The target is the flagellar protein FliS from a Gammaproteobacteria bacterium.

Target sequence: MNTNVAANAYRSVKRASIAEGSTPHSLISQLYIGAIDSIAVLINADTQNTQLRTHHINKSVAIINELQASLHRPDEDEIAGNLFSLYAYIVDQLQLERKNDNNADLQACLSILNSLQGAWSEITIAESSQ

Starting minibinder: DEAMEEIHEEQAEAFKSATIDLLEDVIEAIDELLEEYDDEDLEDIRDQVQDILDDVEEGDDSSNMEGIKEYVIAANFVDDFEESQ

The two are predicted to dock like this:
Amino acid sequence: MNTNVAANAYRSVKRASIAEGSTPHSLISQLYIGAIDSIAVLINADTQNTQLRTHHINKSVAIINELQASLHRPDEDEIAGNLFSLYAYIVDQLQLERKNDNNADLQACLSILNSLQGAWSEITIAESSQ
Amino acid sequence: DEAMEEIHEEQAEAFKSATIDLLEDVIEAIDELLEEYDDEDLEDIRDQVQDILDDVEEGDDSSNMEGIKEYVIAANFVDDFEESQ
Repeated sequence: MNTNVAANAYRSVKRASIAEGSTPHSLISQLYIGAIDSIAVLINADTQNTQLRTHHINKSVAIINELQASLHRPDEDEIAGNLFSLYAYIVDQLQLERKNDNNADLQACLSILNSLQGAWSEITIAESSQ
Repeated sequence: DEAMEEIHEEQAEAFKSATIDLLEDVIEAIDELLEEYDDEDLEDIRDQVQDILDDVEEGDDSSNMEGIKEYVIAANFVDDFEESQ
């Protein structure tokens, strides 16, 4: 793992939260929603529309990289490490899609991200009401 | 620091909940198929998914990624089974 990349991304998330007045939680929620929307467009895109497909592959990969960068100590903490691996799986599927590899499973990626976003939203809604 | 530690704990909690939801969803899909088909392979994969779900629910965080892997295997099996019918 590249610790310089992780440290920069961690500071980037923290700075964005302060500058925009948003919480780190809301930033992560927006990343989930953005990735979901981009992958959904990609799944429904005409396979010959190379420009649209490349745009959304690049966008979704960038968003998942930001989610990976948000993790605290993924090389030391078992949960963060496993979640890092989950995000890596999603990036791998997007790279297979870029190669037009029939083994790409973007529907599984979408299902995983939808479940993560739903769980993320439900946990924080309950906590913020306190 | 403290705010990021809270987000870290919430990410862990979301990961576990998402894994449980996915495993439960695929079990439900298998159970719907078992209502229509008497198939030993469907029963076997249901048992495997249930075993992983039980492990994830017991709170060992190391089993979450195994749960995701099993979800993907089971979801693809269900899709292939439905296409073969």

All structures and effects described here come from computational prediction, and real binding may differ.

## Trial 1: positions 13 and 65

The binder substitutions E13→F/M65→Y underperformed in silico against the parent, the best design so far, which here was the starting sequence. On the binder's first helix, E13 had rested against FliS I123, while M65 on the third helix lay across FliS N82, S85 and L86. The variant could not be placed reliably on the target. A rigid aromatic ring may have fitted poorly at either site, and neither was kept.

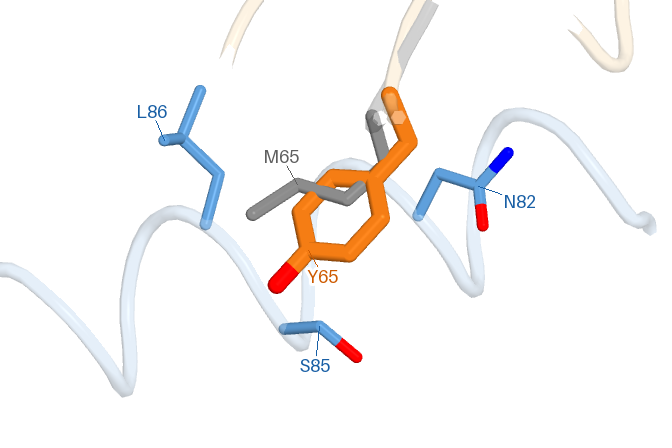
M65→Y beside FliS N82, S85 and L86, with the old side chain gray, the new one orange and target residues blue. Throughout, dashed lines are the polar contacts of just the one model drawn; the text goes by what most predictions agree on, which may be fewer bonds.

## Trial 2: positions 4, 40 and 61

M4→K/E40→D/D61→N was predicted to boost binding and became the parent. In the binder's N-terminal loop, M4 had touched FliS Y10 and P24. The lysine instead lay against FliS S70 and H72 and hydrogen-bonded to the backbone of A69. N61 kept the aspartate's contact with FliS I79, while position 40 stayed off the interface. Binder E6 also no longer sat near FliS E127, so reduced charge repulsion may have contributed.

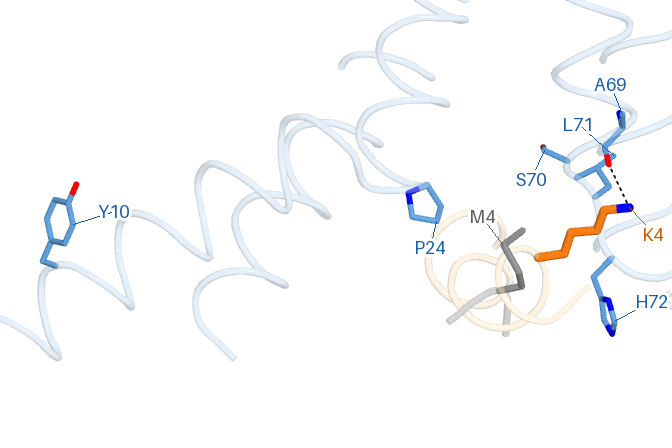
M4→K with FliS Y10, P24, A69, S70 and H72.

## Trial 3: positions 13 and 15

With E13→F/F15→Y, predicted affinity decreased sharply. Binder F15 had nestled against FliS N82, L83 and L86, and the variant had no dependable bound structure. Tyrosine's hydroxyl could be costly beside two leucines, but E13→F had now appeared in two unsuccessful variants and was just as plausible a cause.

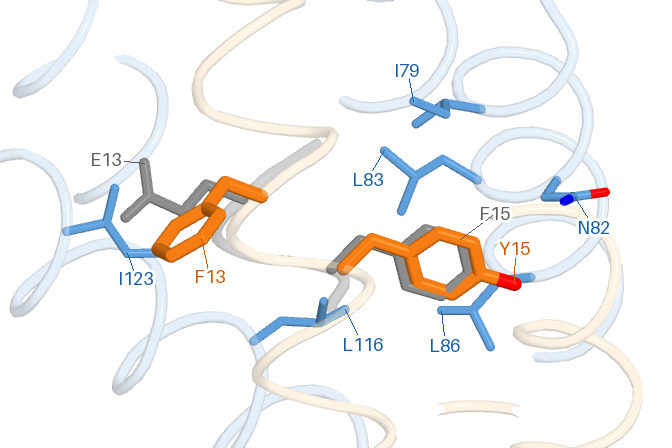
F15→Y and E13→F with FliS N82, L83, L86 and I123.

## Trial 4: positions 1 and 18

D1→E/A18→D was predicted to be strongly deleterious, and no convincing complex emerged. Binder D1 had only grazed FliS H72. A18, however, sat against FliS S115 and L116, with a backbone hydrogen bond to S115. Pushing a charged carboxylate into that close contact seems the likelier problem.

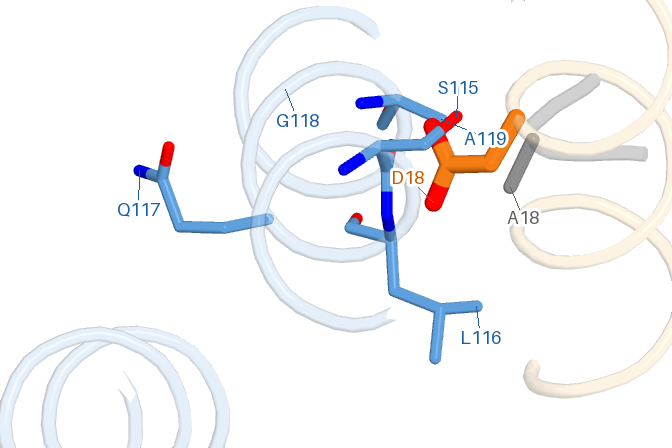
A18→D laid onto the parent's pose, near FliS S115, L116 and A119.

## Trial 5: positions 3, 10 and 82

A3→S/E10→M/E82→A outperformed the parent in silico and replaced it. Binder E10 had leaned on FliS W120 and I123, uncomfortably near the negative E127. Methionine kept the packing without the charge, a plausible source of the gain. Neither S3 nor A82 made a lasting contact with the target. Binder K4 lost its recently acquired contacts, suggesting that they were dispensable.

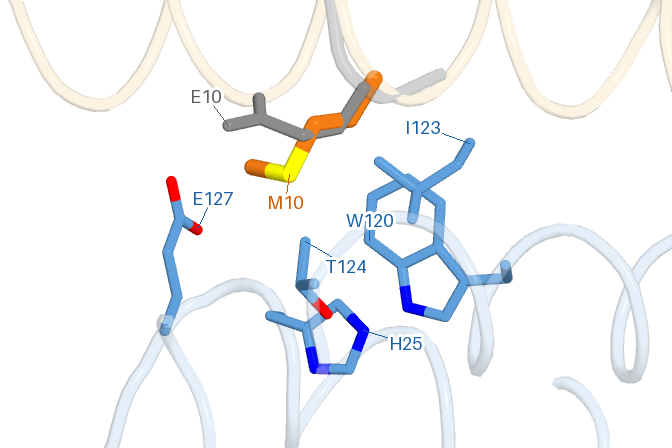
E10→M among FliS W120, I123 and E127.

## Trial 6: positions 11, 12 and 21

Q11→G/A12→K/D21→T was predicted to destabilize the complex severely, leaving its arrangement uncertain. In the parent's first helix, Q11 had met FliS L83 and W120, A12 had met I79, and D21 had just brushed S115. Glycine removes packing and tends to weaken a helix, while lysine puts bulk and charge against a hydrophobic neighbor. Either could have been responsible.

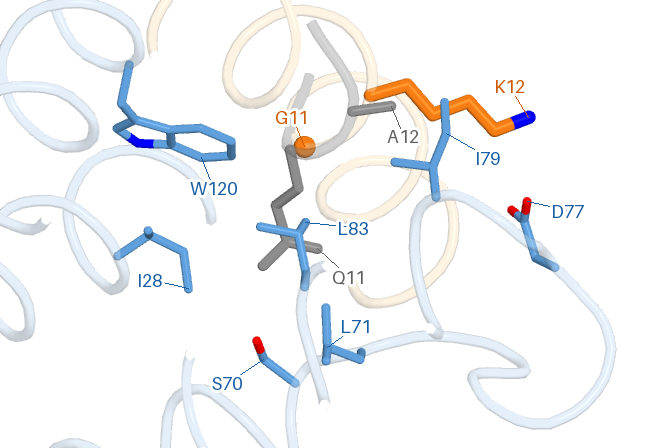
Q11→G and A12→K with FliS I79, L83 and W120.

## Trial 7: positions 11 and 68

Q11→L/I68→A underperformed by a wide margin in silico, again without a credible pose. Leucine might seem suited to FliS L83 and W120, but it cannot form the hydrogen bond to FliS S70 that Q11 made in the starting design. Meanwhile, shortening binder I68 probably removed hydrophobic packing against FliS L86 and I112.

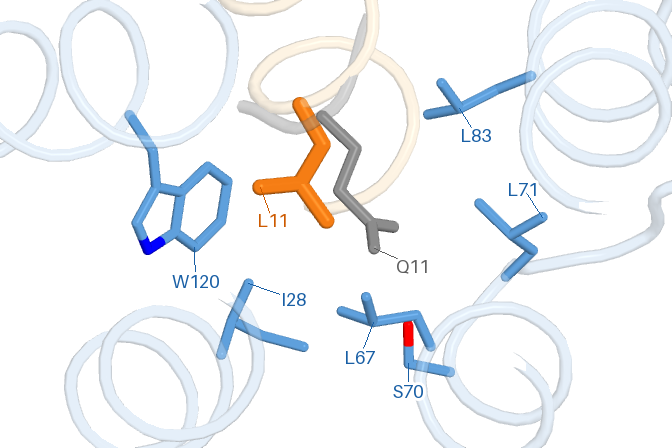
Q11→L laid onto the parent's pose, near FliS S70, L83 and W120.

## Trial 8: positions 8, 18 and 68

Predicted affinity decreased steeply with H8→P/A18→Y/I68→D. Binder H8 had touched FliS H72 and hydrogen-bonded to D77, a bond that proline cannot make. Tyrosine added a large ring where A18 sat close to FliS S115 and L116, and aspartate put a charge where I68 had met FliS L86 and I112. With no trustworthy structure, these effects could not be separated.

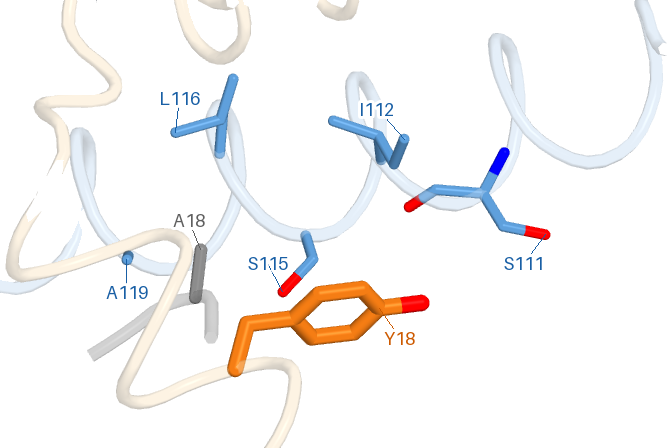
A18→Y laid onto the parent's pose, near FliS I112, S115 and L116.

## Trial 9: positions 8 and 18

H8→S/A18→I was predicted to diminish binding greatly, and the binder found no well-defined position. Serine may have been too short to reproduce the histidine's bond to FliS D77. At binder position 18, charged, aromatic and branched aliphatic replacements had now all accompanied large losses. Although none was tested alone, this suggests that FliS S115 and L116 leave room for little more than a methyl group.

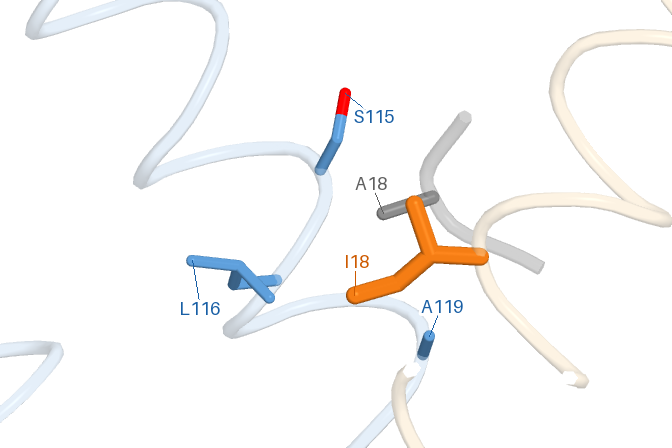
A18→I beside FliS S115, L116 and A119.

## Trial 10: positions 7 and 13

I7→L/E13→R was predicted to be beneficial, and both substitutions were carried forward. At the start of the binder's first helix, I7 had touched only FliS P24, whereas leucine also reached I28 and W120, perhaps because it branches farther from the backbone. R13 merely skimmed FliS I123 and E127. Its positive charge may suit that acidic neighbor, though no salt bridge was modelled.

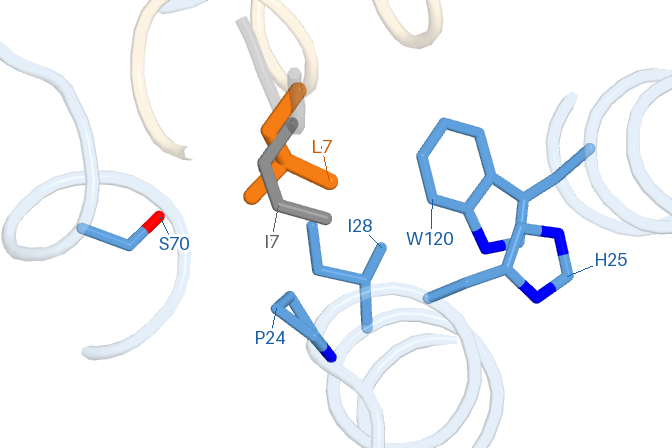
I7→L with FliS P24, I28 and W120.

## Trial 11: positions 8 and 60

H8→G/D60→S underperformed in silico, so the parent stayed. Binder H8 had lain against FliS L71 and H72, hydrogen-bonding to D77 and the H72 backbone, and glycine retained none of this. S60 removed a negative charge near FliS E78, and binder Q11 regained its bond to S70 while leaving I28 and L83. The lost packing may have outweighed those gains.

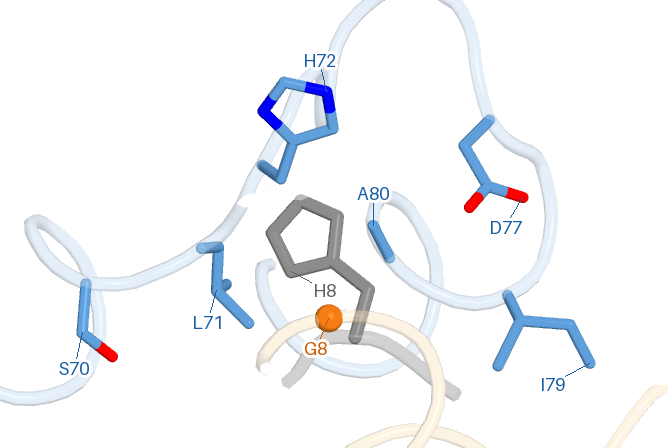
H8→G beside FliS L71, H72 and D77.

## Trial 12: positions 1 and 41

D1→N/D41→T was predicted to be deleterious. Neither position, one at the binder's N-terminus and the other in its second helix, held a stable contact before or after. Elsewhere, binder L7 and Q11 slipped off FliS I28, and H8 lost its bond to the H72 backbone while settling against D77. These indirect shifts offer no clear explanation.

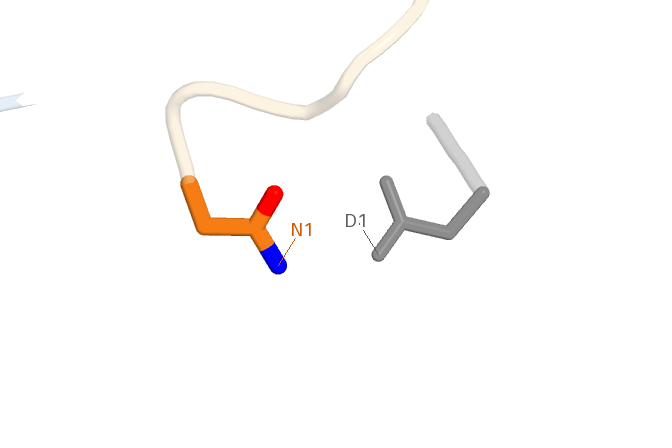
D1→N with the parent laid onto the new pose, and no target residue close enough to draw.

## Trial 13: positions 5 and 64

Predicted affinity increased with E5→L/N64→L, which became the parent. On the binder's third helix, N64 had made no consistent contact, but leucine reached FliS I79, as did binder N61. L5 stayed clear of the target, and binder Q11 hydrogen-bonded to FliS S70. The FliS I28 contacts and the bond to the H72 backbone disappeared here too, so hydrophobic coverage of I79 may have mattered more.

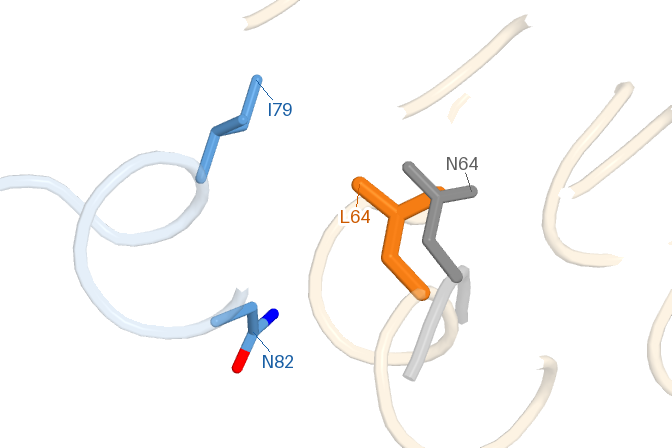
N64→L next to FliS I79 and N82.

## Trial 14: positions 1, 8 and 84

D1→N/H8→P/S84→A was predicted to stabilize the complex and was adopted. Binder H8 had rested on FliS H72 and D77, whereas proline met Y10 and H72. Proline is often tolerated in a helix's first turn, and its ring can pack against aromatic side chains. N1 and A84 stayed off the target. Binder M10 gained FliS H25, M65 gained a backbone hydrogen bond to N82, and L7 left P24. Both D1→N and H8→P had appeared in rejected variants, showing how much a result can depend on the accompanying substitutions.

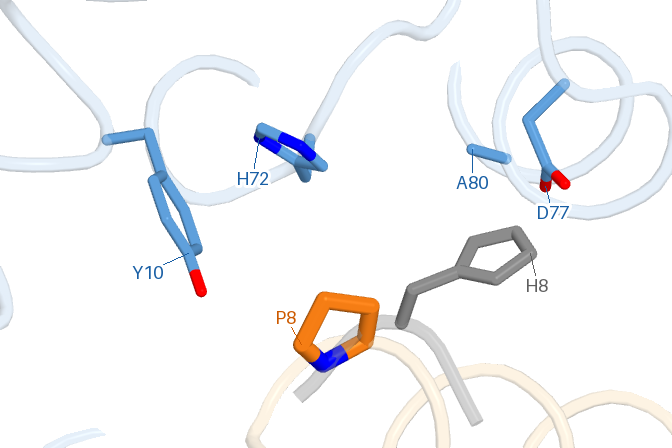
H8→P with FliS Y10, H72 and D77.

## Trial 15: positions 8 and 10

P8→S/M10→E was predicted to diminish binding substantially. Serine gave up FliS Y10, although it touched L71 and H72 and hydrogen-bonded to the H72 backbone. Glutamate kept FliS W120 and I123 but lost H25, and binder I68 came away from I112. Binder K4 recovered its bond to the FliS A69 backbone, yet the added hydrogen bonds apparently could not replace the nonpolar packing. Together with trial 5, this points to a preference for methionine over glutamate at position 10.

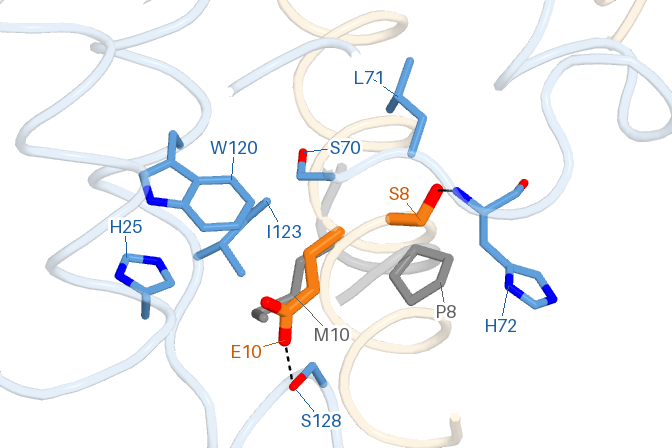
M10→E and P8→S with FliS H25, L71, H72, W120 and I123.

## Trial 16: positions 10, 14 and 22

M10→R/A14→L/L22→A fell far short of the parent in silico, with no reliable binding mode. All three positions faced the target from the first helix. Arginine brought charge to FliS H25, W120 and I123, leucine may have crowded A119 and W120, and alanine probably left a gap against I112 and S115. Their separate costs remain unknown.

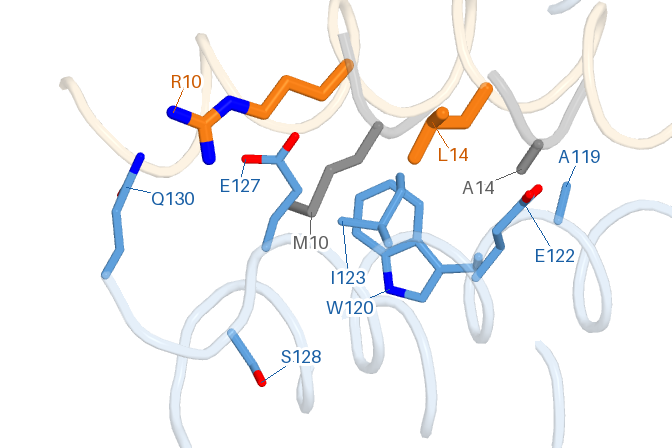
M10→R and A14→L near FliS A119, W120, I123 and E127.

## What FliS wants from a binder

The best design came from trial 14 and retained the substitutions from trials 2, 5, 10 and 13. It far outperformed the starting design in silico, with a confidently modelled interface.

Final sequence: NESKLELPEMQARAFKSATIDLLEDVIEAIDELLEEYDDDDLEDIRDQVQDILDDVEEGDNSSLMEGIKEYVIAANFVDDFAEAQ

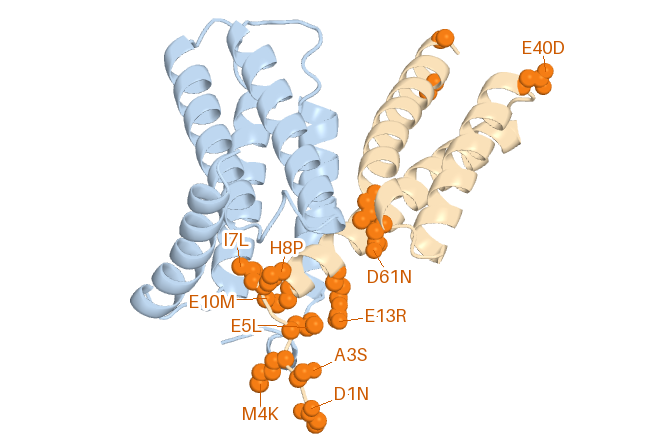
The final complex, with FliS pale blue, the binder pale orange and side chains that differ from the start as orange spheres.

The predictions favor a largely nonpolar face built from the binder's first and third helices. On the first, L7 and M10 pack against FliS W120, P8 meets Y10 and H72, F15 covers L83 and L86, and L22 reaches I112. Q11 supplies a hydrogen bond to FliS S70. Small alanines appear best at positions 12, 14 and 18, facing FliS I79, A119 and S115 respectively.

On the third helix, the predictions favor neutral N61 beside FliS E78 and I79, leucine at 64 over I79, and the aliphatic M65 and I68 against L86. Binder Y71, V72 and N76 extend the interface to FliS S111, A108 and D105, but were never varied.

Because substitutions were always combined, individual preferences remain inferences. The predictions argue against enlarging the interface alanines, especially A18, shortening L22 or I68, placing charge at 10 or 68, or putting phenylalanine at 13. They also favor keeping glutamine at 11 and a ring at 8 in place of glycine or serine.